Tuning a nanobody against a MoaD/ThiS family protein

The target is a MoaD/ThiS family protein from Gallionellaceae: MNKFFRSLFGFSLESRHEIEIMYFGRVSDFLMMTSERVGISMEKYTLEQMLNRLRKRGDRWAYELDNSYVICLINGKNALLSDNLKAGDEVGIYSRESMFEM

The starting binder is a nanobody: QVQLQESGGGLVQAGGSLRLSCAASGQTSSILVVGWFRQAPGKEREFVALIEIDSGSPYYADSVQGRFTISRDNAETTVYLQMNSLKPEDTAVYYCAAVDNTSPSARSLKRYWGQGTQVTVSS

The predicted pose of the binder on its target:
């Protein structure tokens, strides 16, 4: 009940403290996930920090999300590891080769 | 729409160098990445290198790391592949490819491919 009311009265209805992460191609297949929403708990939260949290989930996550293997888009645009994420952002993650497929 | 035209291929002796060019034309302002792939006879096409257009960050296949350099011309939408210390196993048709996105979402990526340029490295 309180969580629902806070969602309604949070004064921003765009995933108040969340971002959406979408996984494409090989990344999606090997992580067995197409998308998820994750919470933003830091005042400054960079793409690198987000990736590090995901990598800590396990060896498969650490391998597939290695910086040398993936390209990330924030809201459909190229992104730097130092870029900040904000509530409502969409992060798309591809392996480099799979970006040219499909 | 984006059109890609490769140039700069040719015959070179092992240890030599070539510079490939990929000229992009059309609606090029939303290109995210440009890459080079190659295909030798009887083999599958393989990744060589790519460059992220906004950052200029390059990425390379292990087999070419340290020998090939990808770069971009700031004045034009042209991407280069400088190939040094060439080996006979670098012999292939080299293809330029681009990924484009005009959407605020990664769901709508479009891909374009060039026609290829032959590189032959003699021993």
């Amino acid at each position: 009940m309180n969580k629902f009311f806070r969602s309604l009265f949070g004064f921003s209805l765009e995933s108040r403290h969340e971002i959406e992460i979408m996984y494409f191609g090989r990344v999606s297949d090997f992580l067995m996930m197409t998308s998820e929403r994750v919470g933003i708990s830091m005042e400054k939260y960079t793409l690198e920090q987000m990736l590090n949290r995901l990598r800590k989930r396990g060896d498969r996550w650490a391998y597939e999300l290695d910086n040398s293997y993936v390209i990330c888009l924030i809201n459909g645009k190229n992104a730097l590891l130092s870029d900040n994420l904000k509530a409502g952002d969409e992060v798309g993650i591809y392996s480099r080769e799979s970006m040219f497929e499909m | 729409q984006v059109q890609l035209q490769e140039s700069g291929g040719g015959l070179v002796q092992a240890g030599g160098s070539l510079r490939l060019s990929c000229a992009a034309s059309g609606q090029t302002s939303s290109i995210l990445v440009v890459g080079w792939f190659r295909q030798a006879p009887g083999k599958e096409r393989e990744f060589v290198a790519l460059i992220e257009i906004d950052s200029g960050s390059p990425y390379y296949a292990d087999s070419v790391q340290g020998r090939f350099t990808i770069s971009r011309d700031n004045a034009e939408t042209t991407v280069y592949l400088q190939m040094n210390s060439l080996k006979p196993e670098d012999t292939a048709v080299y293809y330029c490819a681009a990924v484009d996105n005009t959407s605020p979402s990664a769901r709508s990526l479009k891909r374009y491919w060039g026609q290829g340029t032959q590189v032959t490295v003699s021993s």

The site spans strands carrying the target's Phe24, Ile71, Leu73 and Tyr94, a loop around Gly76 and Asn78, and a helical stretch bearing Met99 and Phe100. The nanobody meets it with its three binding loops, CDR1 to CDR3, and part of its framework. Residues are numbered sequentially along each chain, without an antibody scheme.

None of these binders has been made or tested; all structures and outcomes are computed. Each variant is built from, and compared with, the best design so far, called the template.

The binder's Val33 in CDR1 and Val99 in CDR3 both rest against the target's Met99 and Phe100. Is V33P/V99I a gain, a loss, or a wash? A large predicted loss. The variant has no reliable bound structure to inspect. Proline may distort CDR1, or isoleucine may crowd a snug spot.

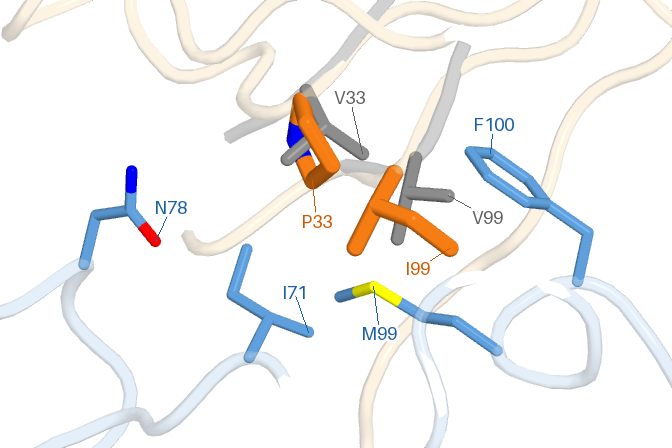
V33P/V99I near the target's Met99 and Phe100, with old side chains in gray, new ones in orange and target residues in blue. Dashes in these pictures mark polar contacts in a single prediction; the text follows the consensus of the predictions, so the two can differ.

In CDR2, Leu50 touches the target's Ile71, Arg96 and Phe100, while Tyr59 lies against that arginine and hydrogen bonds to it. Tighter or looser binding after L50E/Y59D? Much looser, by prediction, with no convincing placement on the target. Two acids near an arginine can look attractive, but burying glutamate among hydrophobic side chains probably carries a steep cost.

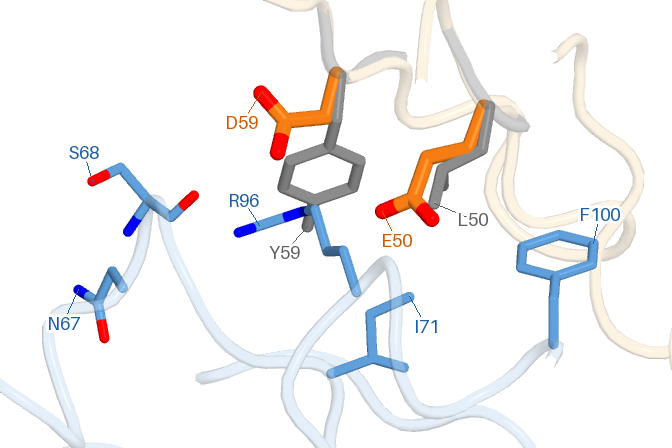
L50E/Y59D laid onto the earlier design's pose, with the target's Ile71, Arg96 and Phe100.

Val34 and Gly35 in CDR1 only graze the target's Phe100. What is the expected outcome of V34S/G35T? Probably much diminished binding, and again the complex cannot be modelled with confidence. Such slight contacts do not explain the result. The changes may disturb the nanobody's own fold, or fill space that glycine leaves open.

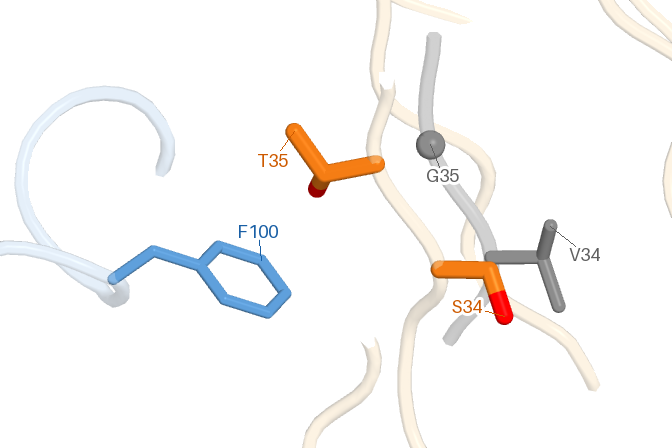
V34S/G35T beside the target's Phe100.

Glu52 in CDR2 brushes the target's Ile71 and Asn78, and the binder's Asp100 in CDR3 makes no lasting contact. Is E52Q/D100S a stronger or weaker binder than the template? Stronger, as predicted, and it becomes the new template. Gln52 settles against Ile71 and Ser100 stays out of steady contact, while the binder's Arg111 stops packing against the target's Glu101. A neutral amide may sit more comfortably beside isoleucine than an acid does, though either change could be responsible.

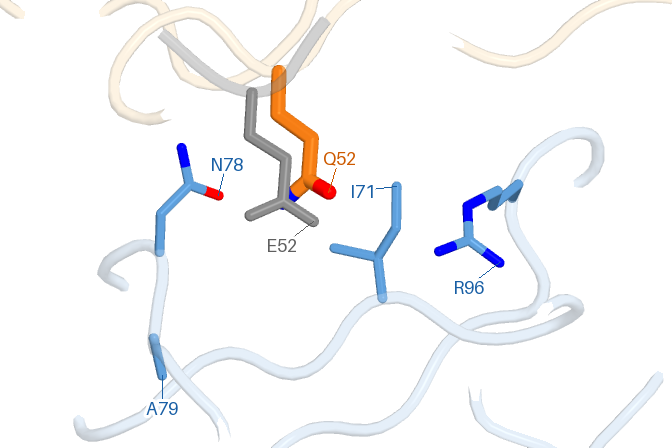
E52Q with the target's Ile71, Asn78, Ala79 and Arg96.

Ser103 in CDR3 sits just within reach of the target's Asn75 and Gly76. Quick check on S103R: gain, loss, or wash? A predicted wash, so the template stays. Arginine makes the same faint contacts, and the binder's Gln52 slips off the target's Ile71. The longer side chain probably points into solvent.

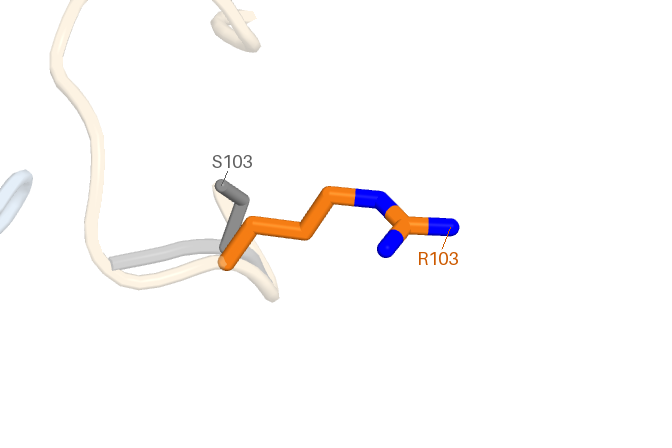
S103R, with no target residue close enough to be drawn.

The template's Leu50 leans on the target's Arg96 and Phe100, and Asn101 in CDR3 hydrogen bonds to the target backbone at Gly76. Tighter or looser after L50V/N101G? Far looser in the prediction. Valine keeps both partners, but glycine loses the hydrogen bond, and the binder's Ala106 leaves the target's Phe24. New contacts elsewhere do not compensate. A less anchored, more flexible CDR3 is a plausible cause, although the smaller valine may contribute.

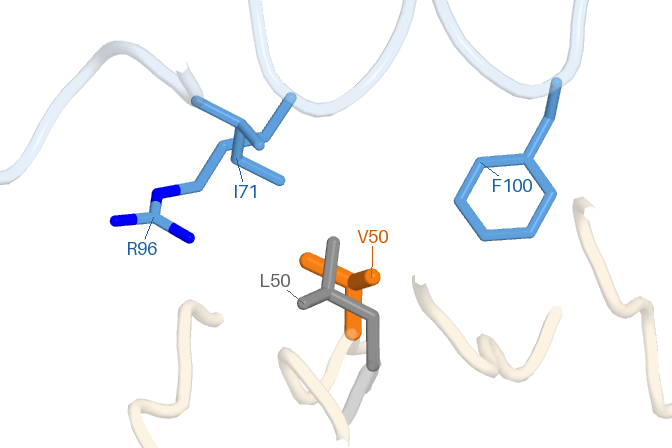
L50V with the target's Ile71, Arg96 and Phe100.

Tyr59 in CDR2 still packs against the target's Arg96 and hydrogen bonds to it. What should we expect from Y59R? Probably improved binding, and the change is carried forward. Arg59 hydrogen bonds to the target backbone at Asn67 and Val70 and lies along Ser68 and Ile71. The binder's Gln52 and Asp54 also gain hydrogen bonds to the target's Asn78. Arginine likely suits this spot because it is long enough to offer its donors to backbone carbonyls.

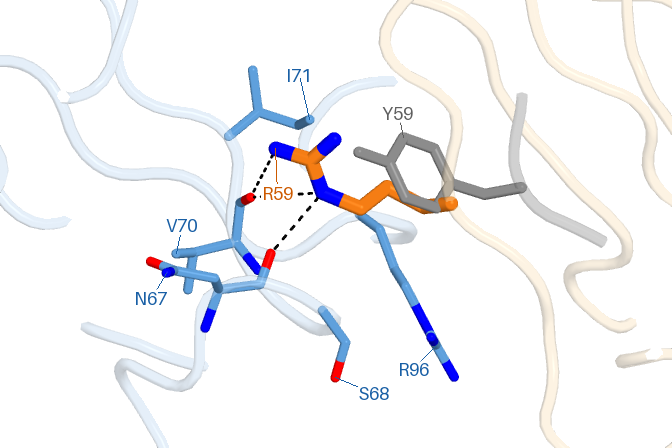
Y59R with the target's Asn67, Ser68, Val70, Ile71 and Arg96.

In CDR3, Pro104 skims the target's Asn75, Gly76 and Glu90, while Ala106 touches the target's Phe24 and makes backbone hydrogen bonds to Glu90 and Tyr94. Is P104G/A106L stronger or weaker than the template? It is predicted to be stronger, and both changes are kept. Leu106 spreads across the target's Met22, Phe24, Leu73, Glu90, Gly92 and Tyr94, retaining the bond to Tyr94. Hydrogen bonds to Glu90 disappear, as does a salt bridge from the binder's Arg107 to the target's Glu20. Filling this largely hydrophobic patch seems to outweigh those losses, and glycine may help the loop adjust.

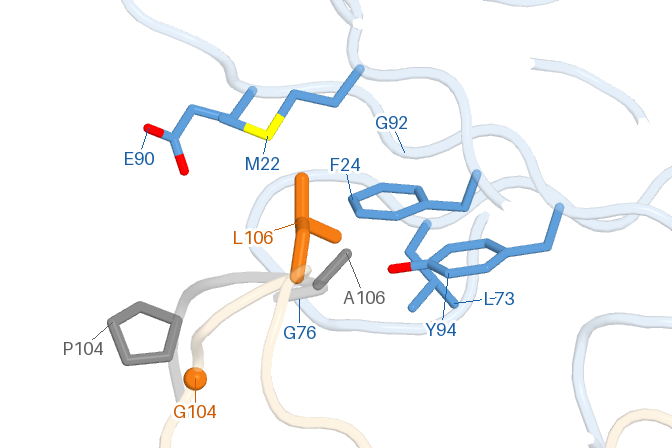
P104G/A106L with the target's Met22, Phe24, Leu73, Glu90 and Tyr94.

Leu32 in CDR1 contacts the target's Leu73 and Asn78, bonding to the latter through its backbone, and Arg107 in CDR3 rests on the target's Phe24. Is L32S/R107L a gain, a loss, or a wash? A large computed loss. Ser32 keeps the backbone bond but gives up the packing. Leu107 touches the target's Met22 and Phe24, while its neighbor Leu106 loses packing against Tyr94. Serine is probably too small and polar to replace leucine, though the CDR3 shift may also hurt.

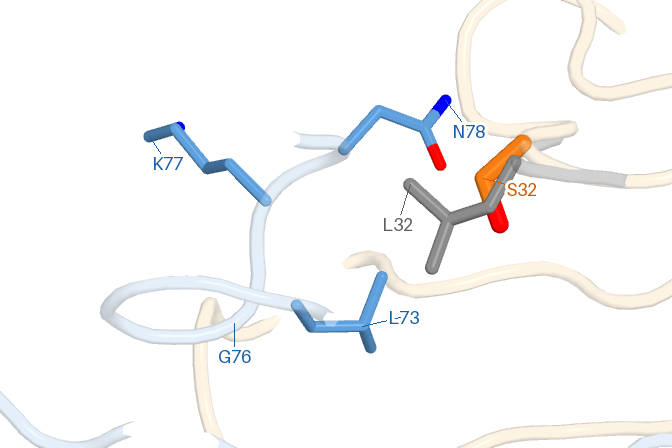
L32S with the target's Leu73, Gly76, Lys77 and Asn78.

Ala97, at the base of CDR3, sits against the target's Phe100. Tighter or looser after A97V? Looser, according to the prediction. Valine touches the same ring, and the framework's Phe47 loses contact with the target's Glu97. There may be too little room for a branched side chain, so that it nudges this stretch of the target aside.

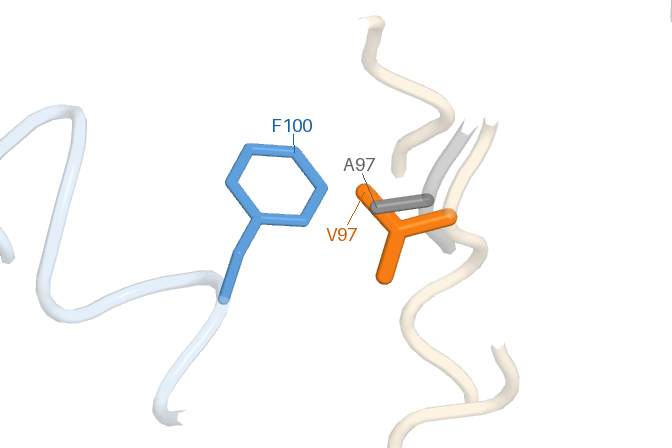
A97V beside the target's Phe100.

Ile53 in CDR2 hardly reaches the target's Asn78. Arg111 in CDR3 lies against the target's Phe100 and Glu101 and hydrogen bonds to the backbone of Met99 and Glu101. What is the expected outcome of I53S/R111K? Probably unchanged binding, and neither change is kept. Ser53 gains a hydrogen bond to Asn78 as the binder's Asp54 loses one. Lys111 keeps the Phe100 contact and the Glu101 bond. One donor apparently substitutes for another partner at Asn78, while lysine does much of arginine's job.

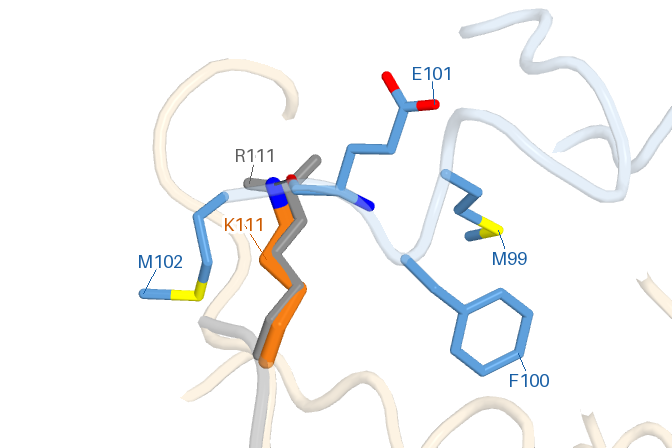
R111K with the target's Met99, Phe100, Glu101 and Met102.

In CDR2, Gln52 touches the target's Ile71 and bonds to Asn78, while Arg59 holds the target backbone at Asn67 and Val70. Is Q52F/R59Y stronger or weaker than the template? Far weaker, as modelled. Phe52 packs against the target's Ile71, Leu73 and Asn78, and Tyr59 against Ile71, but the hydrogen bonds from both positions vanish. The binder's Leu32 also loses its hold on Asn78. Undoing Y59R likely explains part of the drop, and the bulky phenylalanine may push CDR1 away.

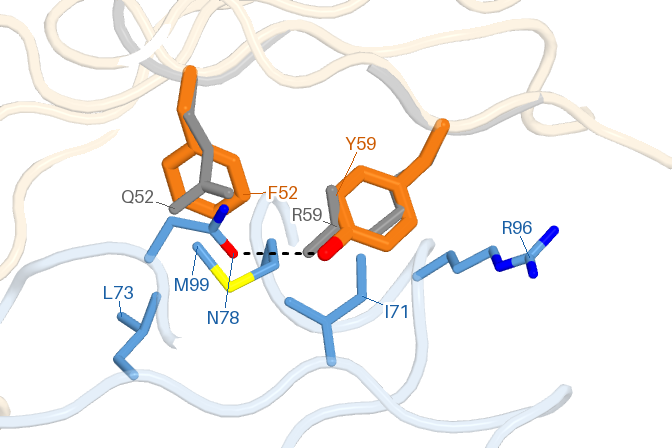
Q52F/R59Y with the old binder laid onto the new pose, near the target's Ile71, Leu73, Asn78 and Arg96.

Ser55 in CDR2 makes only glancing contact with the target's Leu80. Quick check on S55T: gain, loss, or wash? A wash in the prediction, so serine stays. Threonine does pack against Leu80, but one extra methyl group at the rim of the site probably buries too little surface to matter.

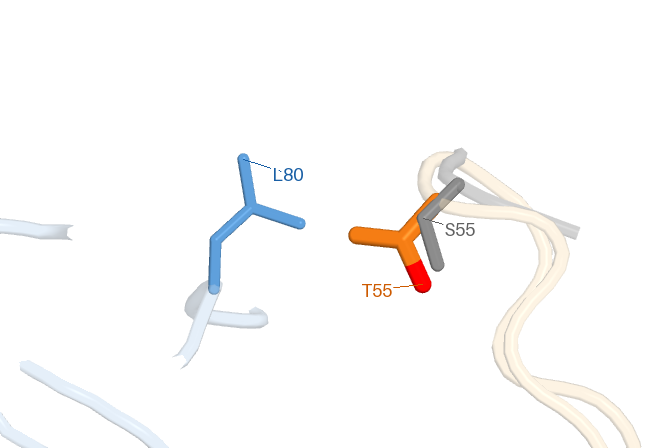
S55T beside the target's Leu80.

The binder's Leu32 covers the target's Leu73 and Asn78, and Leu109 in CDR3 covers Leu73 and Tyr94. Tighter or looser after L32I/L109I? Predicted binding is much looser. Ile32 keeps its backbone bond but no longer packs against Asn78, and Ile109 loses Leu73. The hydrogen bonds from the binder's Asp54 to Asn78 and Leu106 to Tyr94 also go. Isoleucine branches closer to the backbone than leucine, and that shape seems to fit poorly at one or both positions.

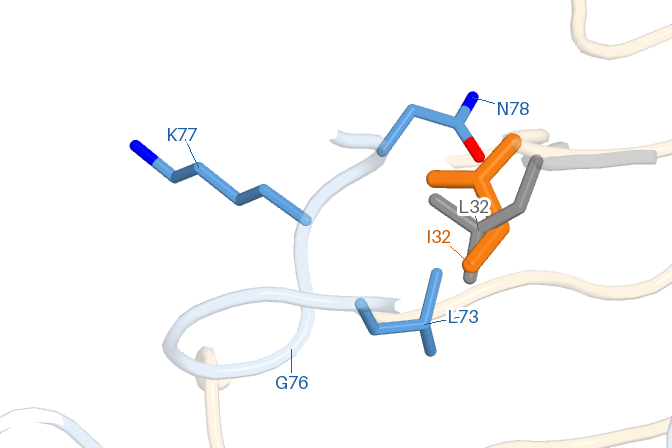
L32I with the target's Leu73, Gly76, Lys77 and Asn78.

Next to Leu32, with its contacts to the target's Leu73 and Asn78, the binder's Val33 meets the target's Met99 and Phe100. What should we expect from L32F/V33I? Probably diminished binding. Phe32 trades its packing on Asn78 for Met99, and Ile33 additionally reaches the target's Ile71. Meanwhile Gln52, Asp54 and Arg59 in CDR2 each lose some packing, which suggests that a bulkier CDR1 displaces the neighboring loop.

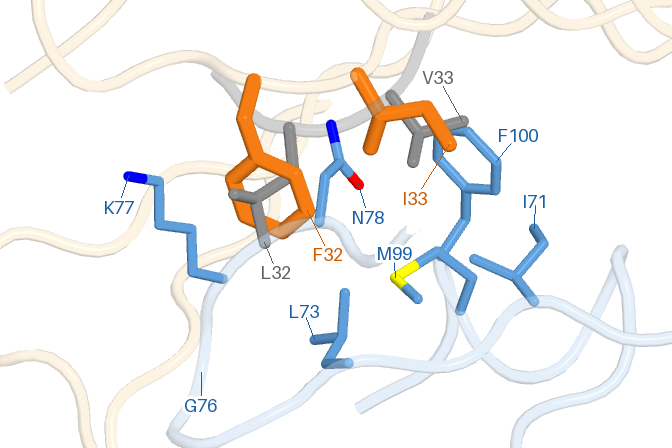
L32F/V33I with the target's Ile71, Leu73, Asn78, Met99 and Phe100.

Leu50 in CDR2 sits among the target's Ile71, Arg96 and Phe100. Is L50W stronger or weaker than the template? Neither: it is predicted to be about on par, and leucine stays. Tryptophan keeps Ile71 and Phe100 but drops Arg96. The framework gains contact with the target's Met102 and loses Glu97. The position appears to accept a large hydrophobic ring, with gains and losses that cancel.

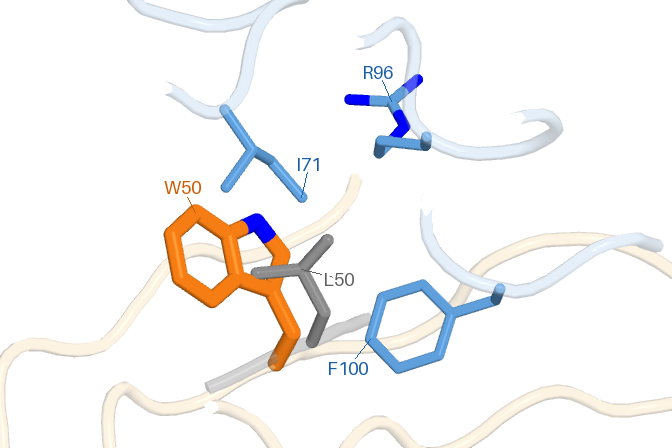
L50W with the target's Ile71, Arg96 and Phe100.

Ala97 and Arg111 in CDR3 both touch the target's Phe100, and the arginine also bonds to the target backbone on either side of it. Is A97L/R111E a gain, a loss, or a wash? A large predicted loss, with no trustworthy bound structure. Leucine may crowd a spot where even valine is unfavorable, and glutamate cannot donate hydrogen bonds to backbone carbonyls as arginine can. Their shares cannot be separated.

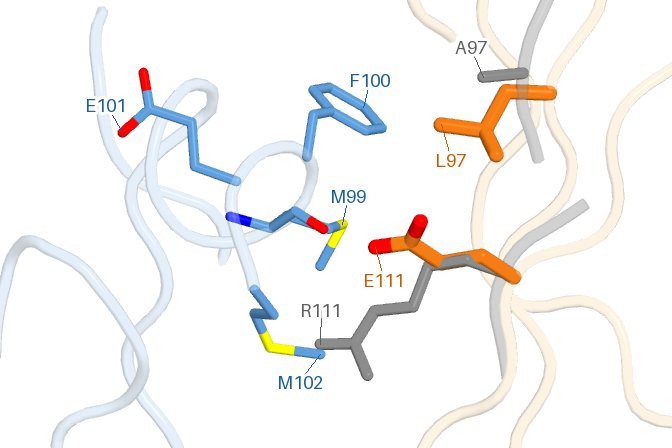
A97L/R111E with the target's Met99, Phe100, Glu101 and Met102.

The best design carries E52Q/Y59R/D100S/P104G/A106L. It is predicted to bind far better than the start, and its interface is modelled with confidence.

Its sequence is: QVQLQESGGGLVQAGGSLRLSCAASGQTSSILVVGWFRQAPGKEREFVALIQIDSGSPRYADSVQGRFTISRDNAETTVYLQMNSLKPEDTAVYYCAAVSNTSGSLRSLKRYWGQGTQVTVSS

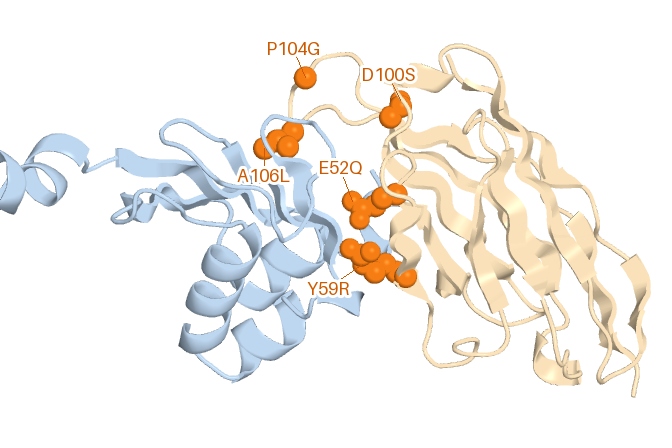
The whole final complex, with the target in pale blue, the binder in pale orange and the side chains that differ from the start as orange spheres.

The predictions favor a binder that fits closely over two hydrophobic areas. Around the target's Met99 and Phe100, that means compact side chains at binder positions 33, 97 and 99, especially alanine at 97. These are backed by framework aromatics, a hydrophobic residue such as leucine or tryptophan at 50, and arginine or perhaps lysine at 111. Across the target's Phe24, Leu73 and Tyr94, it means leucines at binder positions 32, 106 and 109, although the evidence for each comes from paired changes.

The favored polar contacts are Arg59 to the target backbone at Asn67 and Val70, Gln52 and Asp54 to the target's Asn78, and Asn101 to the target's Gly76. Of these, only Arg59 has its benefit isolated by a single change. The predictions argue against extra bulk at binder position 97 and, less directly, against reshaping positions 32 to 35, placing acids at 50, 59 or 111, and trading CDR2 hydrogen bonds for aromatic packing. The changes tried at rim positions 55 and 103 make little predicted difference.